Tuning a helical minibinder against a phosphotransferase IIB component

This site poses a problem of mixed chemistry: exposed aromatic and aliphatic side chains lie among lysines, arginines and glutamates, so a binder has to cover greasy patches without stranding the charges beside them. The target is the IIB component of a cellobiose phosphotransferase system from Bacillota. All structures and binding effects here are model predictions, and experiments might show something different.

Target sequence: MLKIVICCGAGMSSSFLAQRLQREVEKRGLQDEINVDFYPLEAAGVANAKEKLENYDVAMCCPHLKIEVNQISKMFPDLKCALYIMPPKMYGTLYFDEVIQDAKDVKEAFDKTHMIPFHFPGEENPLMIRRCEAYRNRHQHKYD

Starting binder: NQNKKLAKELAIILGFAVEMGDEEAAKEKDSKKILRTINSYKNRIEKAIKKQTSKSLKEAKKLIDELFIYMQKNIDFSQ

Predicted complex (target, then binder):
């Protein structure tokens, strides 16, 4: 079971995105493999983040919370949940196959490196990254 | 300073939101209404970013959140 949490500013935005992804999980019959939940990171505050986030494998964070994600990384450098800032186009388009593939690859790499916040090679600033594809698919350009 | 850095980051995110919103909205049945709404959000967010105060930048983050939700509700990105 891969446990994903969607982290945006408000509960309404986080829950909307998480519910959209979870409905697709159910439509595809993947409920035993993937669970998508939400945590309204800005509204809930960064101080409480460790206890909630450590229930999940990967936090898929919206790009306008980059400052908050960096604050959590400094407060909890040993956090057992991967913190991943989605590229803006990935966040906005939210293609199921691409988002889920990135979540899987982030979890695998985080378990080996414990990099926090996590980024793929060459993606040190997620706001400079233009892909909506998963990192492994970044050269396909199929959504250009 | 932190406000200047945040303003630059939000401007970048807004650029991505407007670009993908405009490109995909043209494919929708109600494209004129959607494009008009995106432009309204863009103008409001740009004004808030330009003011570059802590209060105005918090408002810009809220409006960016609303813009992305609006686009998710009104644009079909799955093709």
């Amino acid at each position: 079971m891969l446990k994903i949490v969607i982290c945006c500013g408000a509960g309404m935005s986080s829950s909307f995105l998480a519910q959209r992804l979870q409905r697709e999980v159910e439509k595809r019959g993947l409920q035993d493999e993937i669970n998508v939940d939400f945590y309204p990171l800005e509204a809930a505050g960064v101080a409480n983040a460790k206890e909630k986030l450590e229930n999940y494998d990967v936090a898929m964070c919206c790009p306008h919370l980059k400052i908050e994600v960096n604050q959590i990384s400094k407060m909890f450098p040993d956090l057992k949940c991967a913190l991943y800032i989605m590229p803006p186009k990935m966040y906005g388009t939210l293609y199921f196959d691409e988002v889920i593939q990135d979540a899987k690859d982030v979890k695998e790499a985080f378990d080996k490196t414990h990099m926090i916040p996590f980024h793929f090679p060459g993606e040190e600033n997620p706001l400079m990254i233009r892909r909506c594809e998963a990192y492994r698919n970044r050269h396909q350009h199929k959504y250009d | 300073n932190q406000n200047k850095k945040l303003a630059k980051e939000l401007a970048i995110i807004l650029g991505f939101a407007v670009e993908m919103g405009d490109e995909e909205a043209a494919k929708e049945k109600d494209s004129k209404k959607i494009l008009r709404t995106i432009n309204s959000y863009k103008n409001r967010i740009e004004k808030a970013i330009k003011k570059q105060t802590s209060k105005s930048l918090k408002e810009a983050k809220k409006l960016i959140d609303e813009l992305f939700i609006y686009m998710q509700k009104n644009i079909d990105f799955s093709q």

The binder, 79 residues long, meets the target with its first and third helices and a terminal loop. Every change is made in the binder, and each candidate is compared with the parent, the best design up to that point.

The first candidate combines p.Leu10Asp, p.Met20Val and p.Lys61Phe. In the parent, Leu10 rests on target His64, Met20 covers target Lys89 and Gly92, and Lys61 pairs with target Glu42 and Glu68. Upon these changes, the complex is predicted to form far less readily, and no reliable pose emerges. Putting a charge at a packing position and removing salt bridges are both plausible causes.

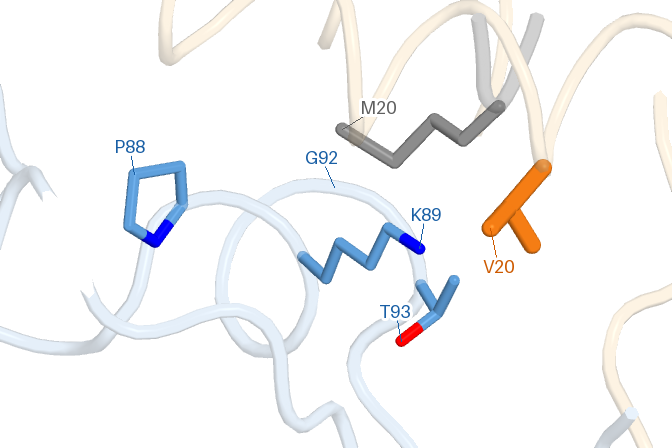
The p.Met20Val change beside target Lys89 and Gly92, with the old side chain gray, the new one orange and target residues blue. In every panel, a dashed line is a polar contact in that particular model; the text counts only contacts that most of the models share.

The binder is next altered by p.Glu9Ala, p.Met20Phe and p.Lys61Arg, where Glu9 pairs with target Lys66 and leans on target Leu127. Its modelled grip is greatly loosened. Phe20 and Arg61 retain their predecessors' partners, and Arg61 adds a hydrogen bond to the target His64 backbone, but Ala9 only grazes Leu127. The missing salt bridge is a suspect, though nothing isolates it.

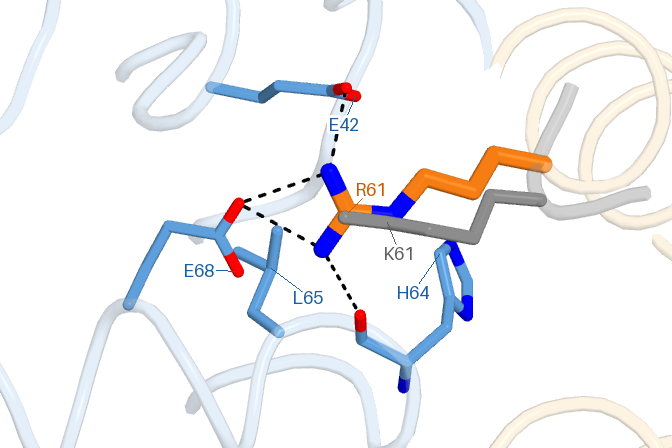
The p.Lys61Arg change with target Glu42, His64 and Glu68.

Another candidate pairs p.Ile13Asn with p.Lys61Tyr, replacing the acid-binding lysine and an isoleucine nestled against target Pro63, His64 and Leu127. In this binder, predicted binding falls sharply, and the model cannot settle on a placement. An amide probably suits that largely nonpolar patch poorly, and tyrosine offers the acids no countercharge.

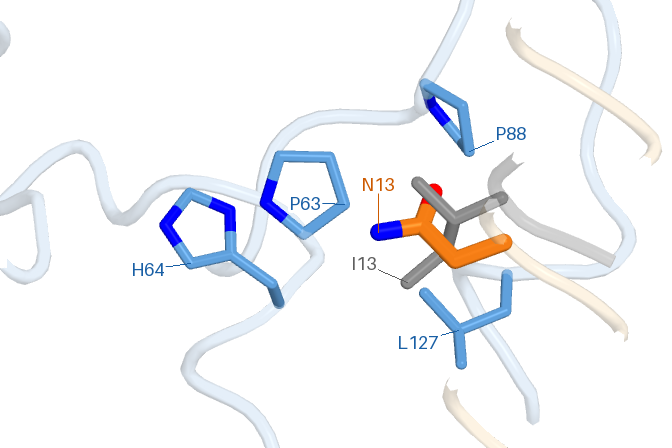
The p.Ile13Asn change among target Pro63, His64 and Leu127.

Consider p.Leu6Met with p.Lys73Leu, at positions touching target Ile67 and Phe16, respectively. This variant is expected to bind about as well as the parent, which stays. Both contacts survive, while binder Gln2 settles on Ile67 and binder Gln72 reaches target Arg20. One stretch of nonpolar side chain seems to serve as well as another here.

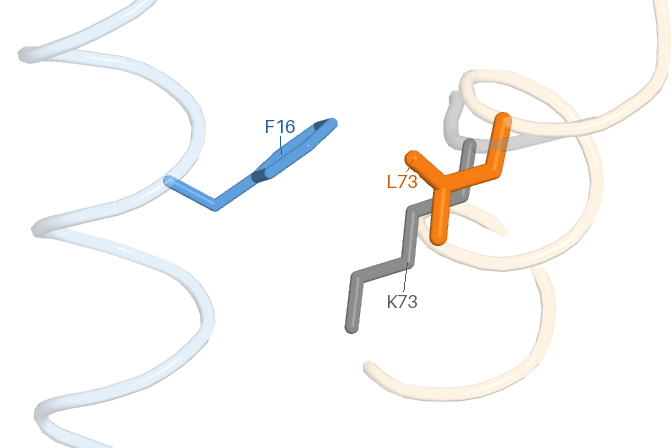
The p.Lys73Leu change next to target Phe16.

Now take p.Phe68Ile and p.Gln72Phe. Binder Phe68 lies on target Tyr91 and Gly92, while Gln72 touches target Phe16 and hydrogen-bonds to the Gly92 backbone. The predicted call is much weaker binding. Phe72 spreads over target Phe16, Leu17, Arg20 and Gly92 through Leu94, but Ile68 keeps only Tyr91, and binder Ile64 and Phe77 lose contacts. The new ring may gain its surface by disturbing neighbors.

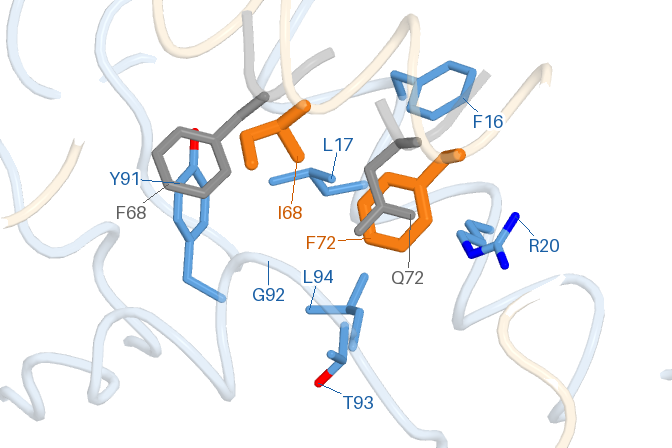
The p.Gln72Phe and p.Phe68Ile changes with target Phe16, Tyr91 and Gly92.

If p.Ile69Trp replaces the isoleucine lying across target Ser13, Phe16 and Leu17, computed binding stays roughly flat. The indole trades Leu17 for target Met12. Binder Asp65 and Phe68 gain contacts, while Gln72 loses its hydrogen bond and Phe77 its packing on target Tyr95. Gains and losses appear to cancel, and the change is not kept.

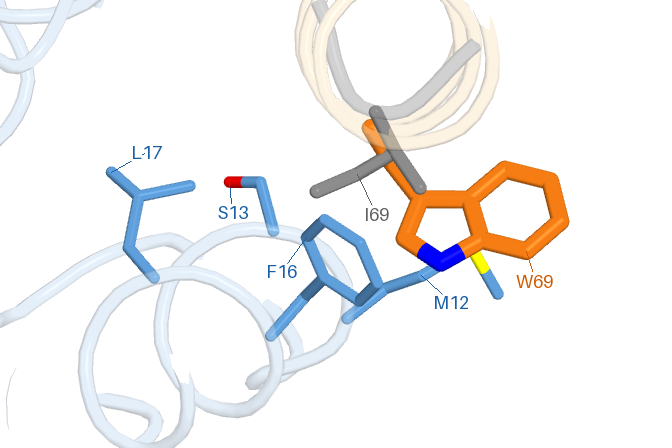
The p.Ile69Trp change near target Met12, Ser13, Phe16 and Leu17.

Upon p.Gln72Phe alone, which replaces the glutamine bonded to target Gly92, the modelled complex forms far less readily. The ring packs broadly again, but binder Ile69 slips off target Phe16, and Phe77 stops packing on target Thr93 and Tyr95. Since the Trp69 candidate lost the same hydrogen bond without penalty, crowding is the likelier explanation.

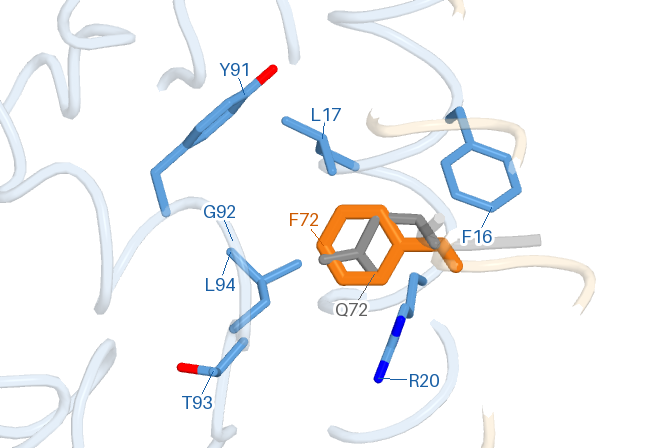
The p.Gln72Phe change amid target Phe16, Leu17, Gly92 and Leu94.

The parent is then altered by p.Glu9His, p.Glu19Trp and p.Ile64Val. Glu9 bridges to target Lys66, Glu19 skims target Lys89 and Arg130, and Ile64 meets target His64. The predicted grip is much as it was, so the parent remains. His9 packs on target Lys66, Ile67 and Leu127, Val64 keeps His64, and Trp19 finds no lasting partner. New packing, including binder Ile12 on target Met128, may make up for the salt bridge.

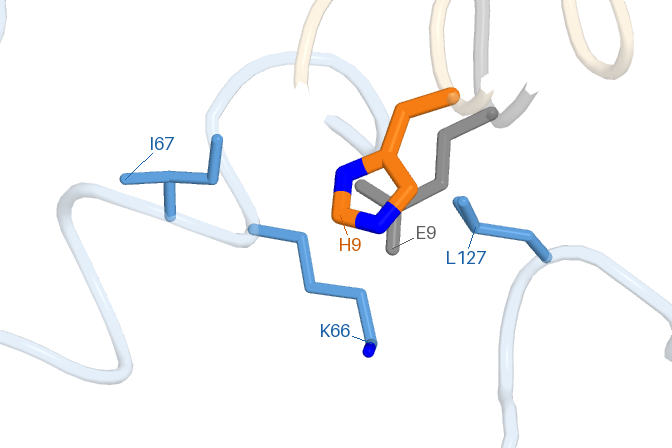
The p.Glu9His change with target Lys66, Ile67 and Leu127.

In the same parent, p.Lys73Ala trims a side chain resting on target Phe16 and makes little difference to predicted binding. Alanine hardly reaches the ring, suggesting that this contact contributes little. Lys73 stays.

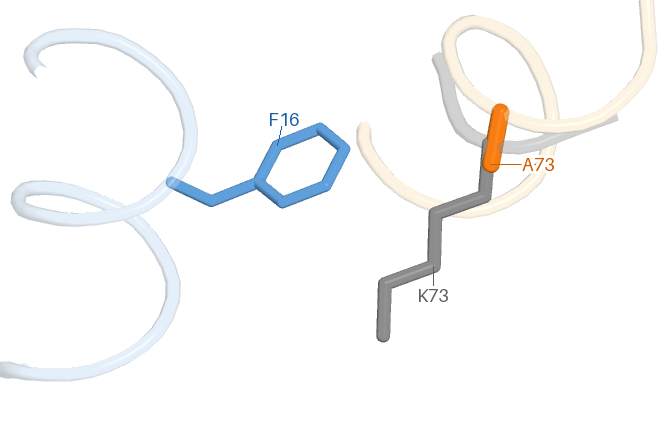
The p.Lys73Ala change beside target Phe16.

Next come p.Glu19Asn, at the fringe near target Lys89 and Arg130, and p.Ile64Tyr, against target His64. This variant is expected to bind far worse, and has no dependable pose. Since tryptophan at 19 and valine at 64 were tolerated, I suspect tyrosine is too large for the space beside the histidine.

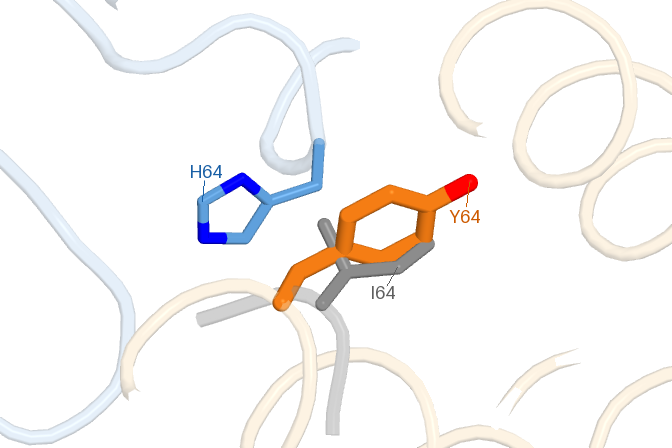
The p.Ile64Tyr change next to target His64.

Now look at p.Ile69Glu with p.Phe77Asn. Ile69 covers target Ser13, Phe16 and Leu17, while Phe77 packs on target Thr93 and Tyr95 and bonds to the latter through its backbone. The prediction is weaker binding. Glu69 touches only target Met12 and Ser13, Asn77 retains only Tyr95 packing, and Gln72 loses its hydrogen bond. Both polar replacements probably leave nonpolar surface uncovered.

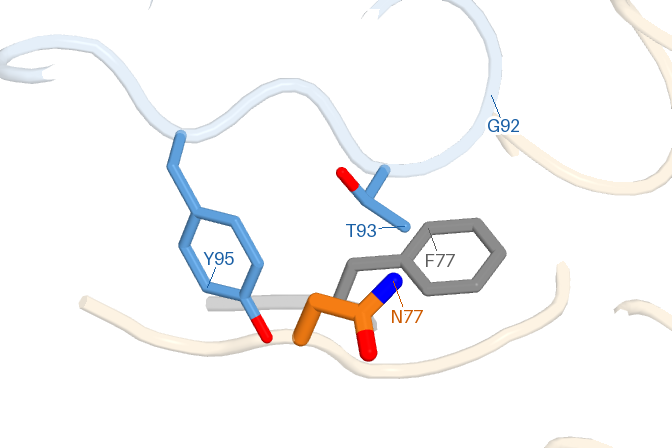
The p.Phe77Asn change near target Thr93 and Tyr95.

If p.Glu9Arg, p.Phe16Leu and p.Lys61Arg are applied, affecting the salt-bridging positions and a ring on target Pro88, Lys89 and Arg130, computed binding drops steeply. Arg9 puts positive charge beside target Lys66, Leu16 lets go of Lys89, and binder Ile64 leaves target His64. Repulsion is a reasonable guess, but Arg61, despite keeping its salt bridges, has now appeared twice in a steep decline.

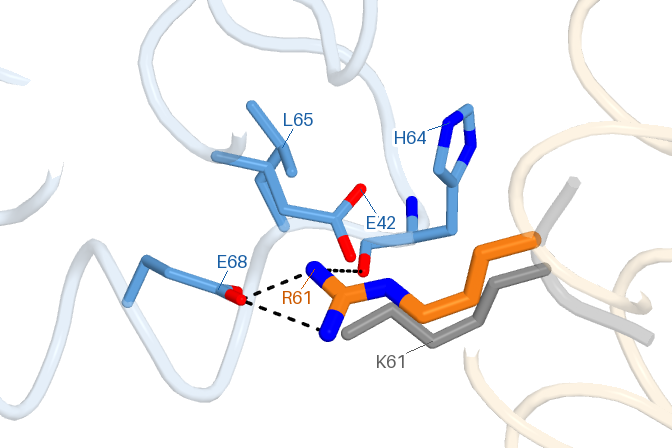
The p.Lys61Arg change with target Glu42, His64, Leu65 and Glu68.

Another candidate carries p.Gln2Met, p.Leu6Asp and p.Lys61Tyr. Gln2 brushes target Ile67, Leu6 packs against it, and Lys61 holds the acid pair. The complex is predicted to form much less readily, with no trustworthy placement. Losing the lysine's charge again coincides with losing the pose, although a short aspartate may also cover Ile67 poorly.

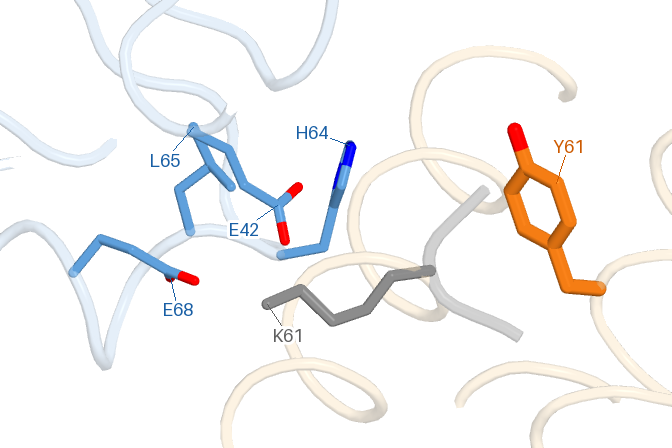
The p.Lys61Tyr change, overlaid on the parent's pose, near target Glu42 and Glu68.

The binder is altered by p.Glu19Met and p.Phe77Ala, at the fringe glutamate and the loop ring on target Thr93 and Tyr95. Its modelled hold is greatly weakened. Neither new residue makes steady contact, and Gln72 loses its bond to target Gly92. Position 19 had little to lose, so the likelier cause is an unanchored loop.

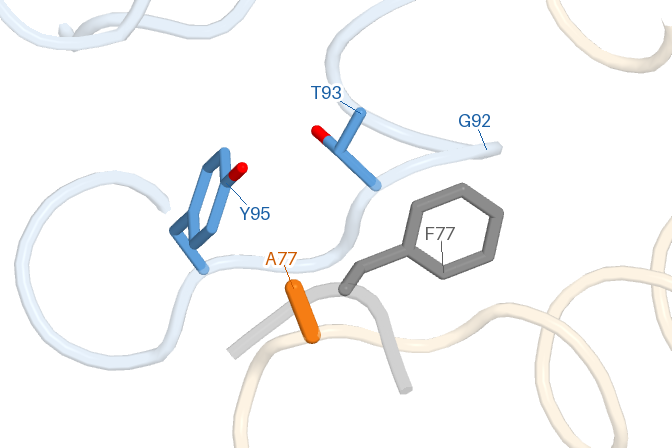
The p.Phe77Ala change beside target Thr93 and Tyr95.

In this binder, p.Leu6Glu replaces the leucine on target Ile67 and boosts predicted binding, giving a new parent. Glu6 still packs on Ile67, though close to the like charge of target Glu68, and binder Asp65 gains hydrogen bonds to the backbone of target Gly9 and Ala10. The local contacts do not explain the gain; a small shift in seating might.

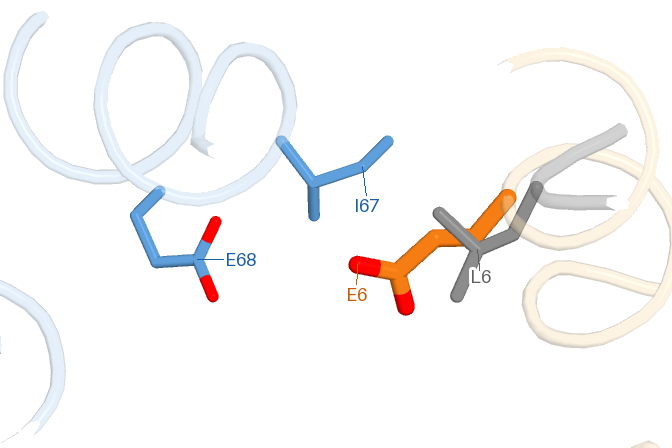
The p.Leu6Glu change with target Ile67 and Glu68.

On that background, p.Glu9Asp shortens the acid touching target Lys66 and Leu127. The variant is expected to bind about the same and is not adopted. Aspartate keeps both interactions, so the extra methylene seems dispensable.

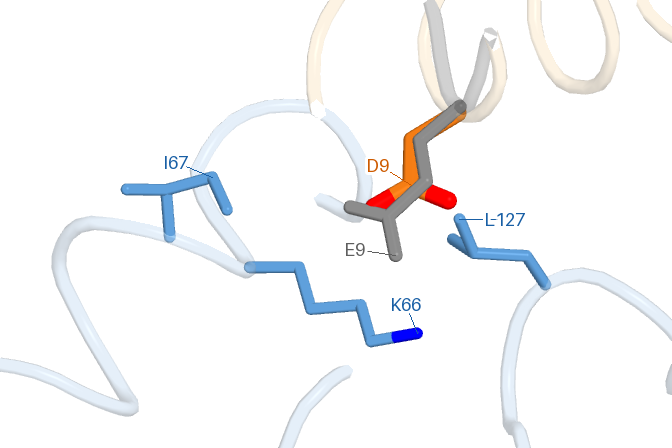
The p.Glu9Asp change with target Lys66 and Leu127.

Now take p.Asp65Ser and p.Asp76Ser. Asp65 hydrogen-bonds to target Gly9, Ala10, Ser13 and His64, whereas Asp76 has no steady partner. The predicted call is stronger binding, and both changes carry forward. Ser65 keeps only the His64 bond, and Ser76 stays free, so contacts alone cannot account for this. Perhaps serine costs less to desolvate than a carboxylate, but neither change is tested separately.

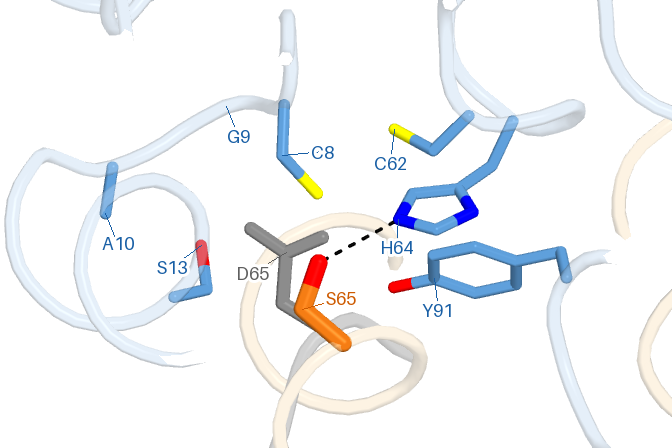
The p.Asp65Ser change near target Gly9, Ala10, Ser13 and His64.

Suppose p.Glu9Asp, p.Phe16Glu and p.Gln79His are applied, where Glu9 pairs with target Lys66, Phe16 lies on target Pro88, Lys89 and Arg130, and Gln79 touches target Tyr95. Computed binding goes up, and this becomes the parent. Asp9 keeps its partners, Glu16 packs on Pro88 and forms a salt bridge with Arg130, and His79 spans target Tyr95 and Tyr143. Since Asp9 alone was neutral, the new ion pair and aromatic packing are the likelier contributors.

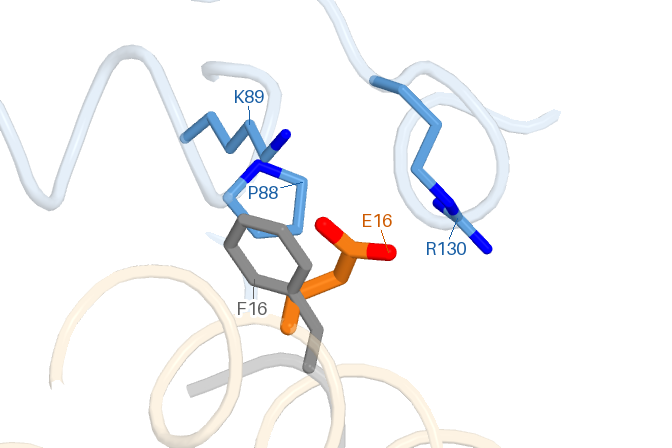
The p.Phe16Glu change with target Pro88, Lys89 and Arg130.

Then come p.Asp9Val and p.Ile13Lys, replacing the partner of target Lys66 and the isoleucine on target Pro63, His64 and Leu127. The complex is predicted to form far less readily, and no convincing pose remains. Lysine presumably brings charge into a nonpolar contact just as the nearby acid disappears. The parent stands.

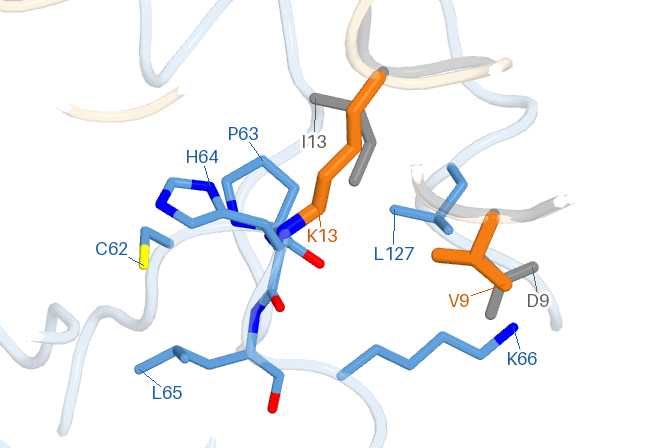
The p.Ile13Lys and p.Asp9Val changes, overlaid on the parent's pose, near target Pro63, His64, Lys66 and Leu127.

The best design overall therefore carries p.Leu6Glu, p.Glu9Asp, p.Phe16Glu, p.Asp65Ser, p.Asp76Ser and p.Gln79His. It is predicted to bind far better than the start, through a confidently modelled interface.

Final binder: NQNKKEAKDLAIILGEAVEMGDEEAAKEKDSKKILRTINSYKNRIEKAIKKQTSKSLKEAKKLISELFIYMQKNISFSH

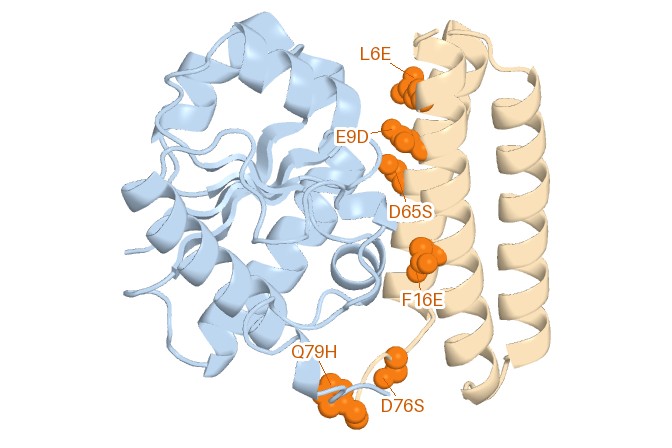
The final complex, with the target pale blue, the binder pale orange and side chains that differ from the start as orange spheres.

For this target, the predictions favor nonpolar packing framed by matched charges. Around target His64, they favor aliphatic side chains at binder positions 10, 13 and 64, with serine at 65. Binder Phe68 covers target Tyr91 and Gly92, a hydrophobe at 69 covers target Phe16, and Phe77 and His79 hold the loop against target Tyr95. The preferred charges are lysine at 61 for target Glu42 and Glu68, an acid at 9 for target Lys66 (histidine is tolerated), and glutamate at 16 for target Arg130. Glutamate is also favored at 6, while position 73 is permissive.

The clearest thing to avoid is phenylalanine in place of Gln72, which touches more of the target yet lowers predicted binding. With less certainty, because these changes came in combinations, the predictions also disfavor polar residues at 10 and 13, arginine at 9, tyrosine at 64, replacing Lys61 and removing the ring at 77.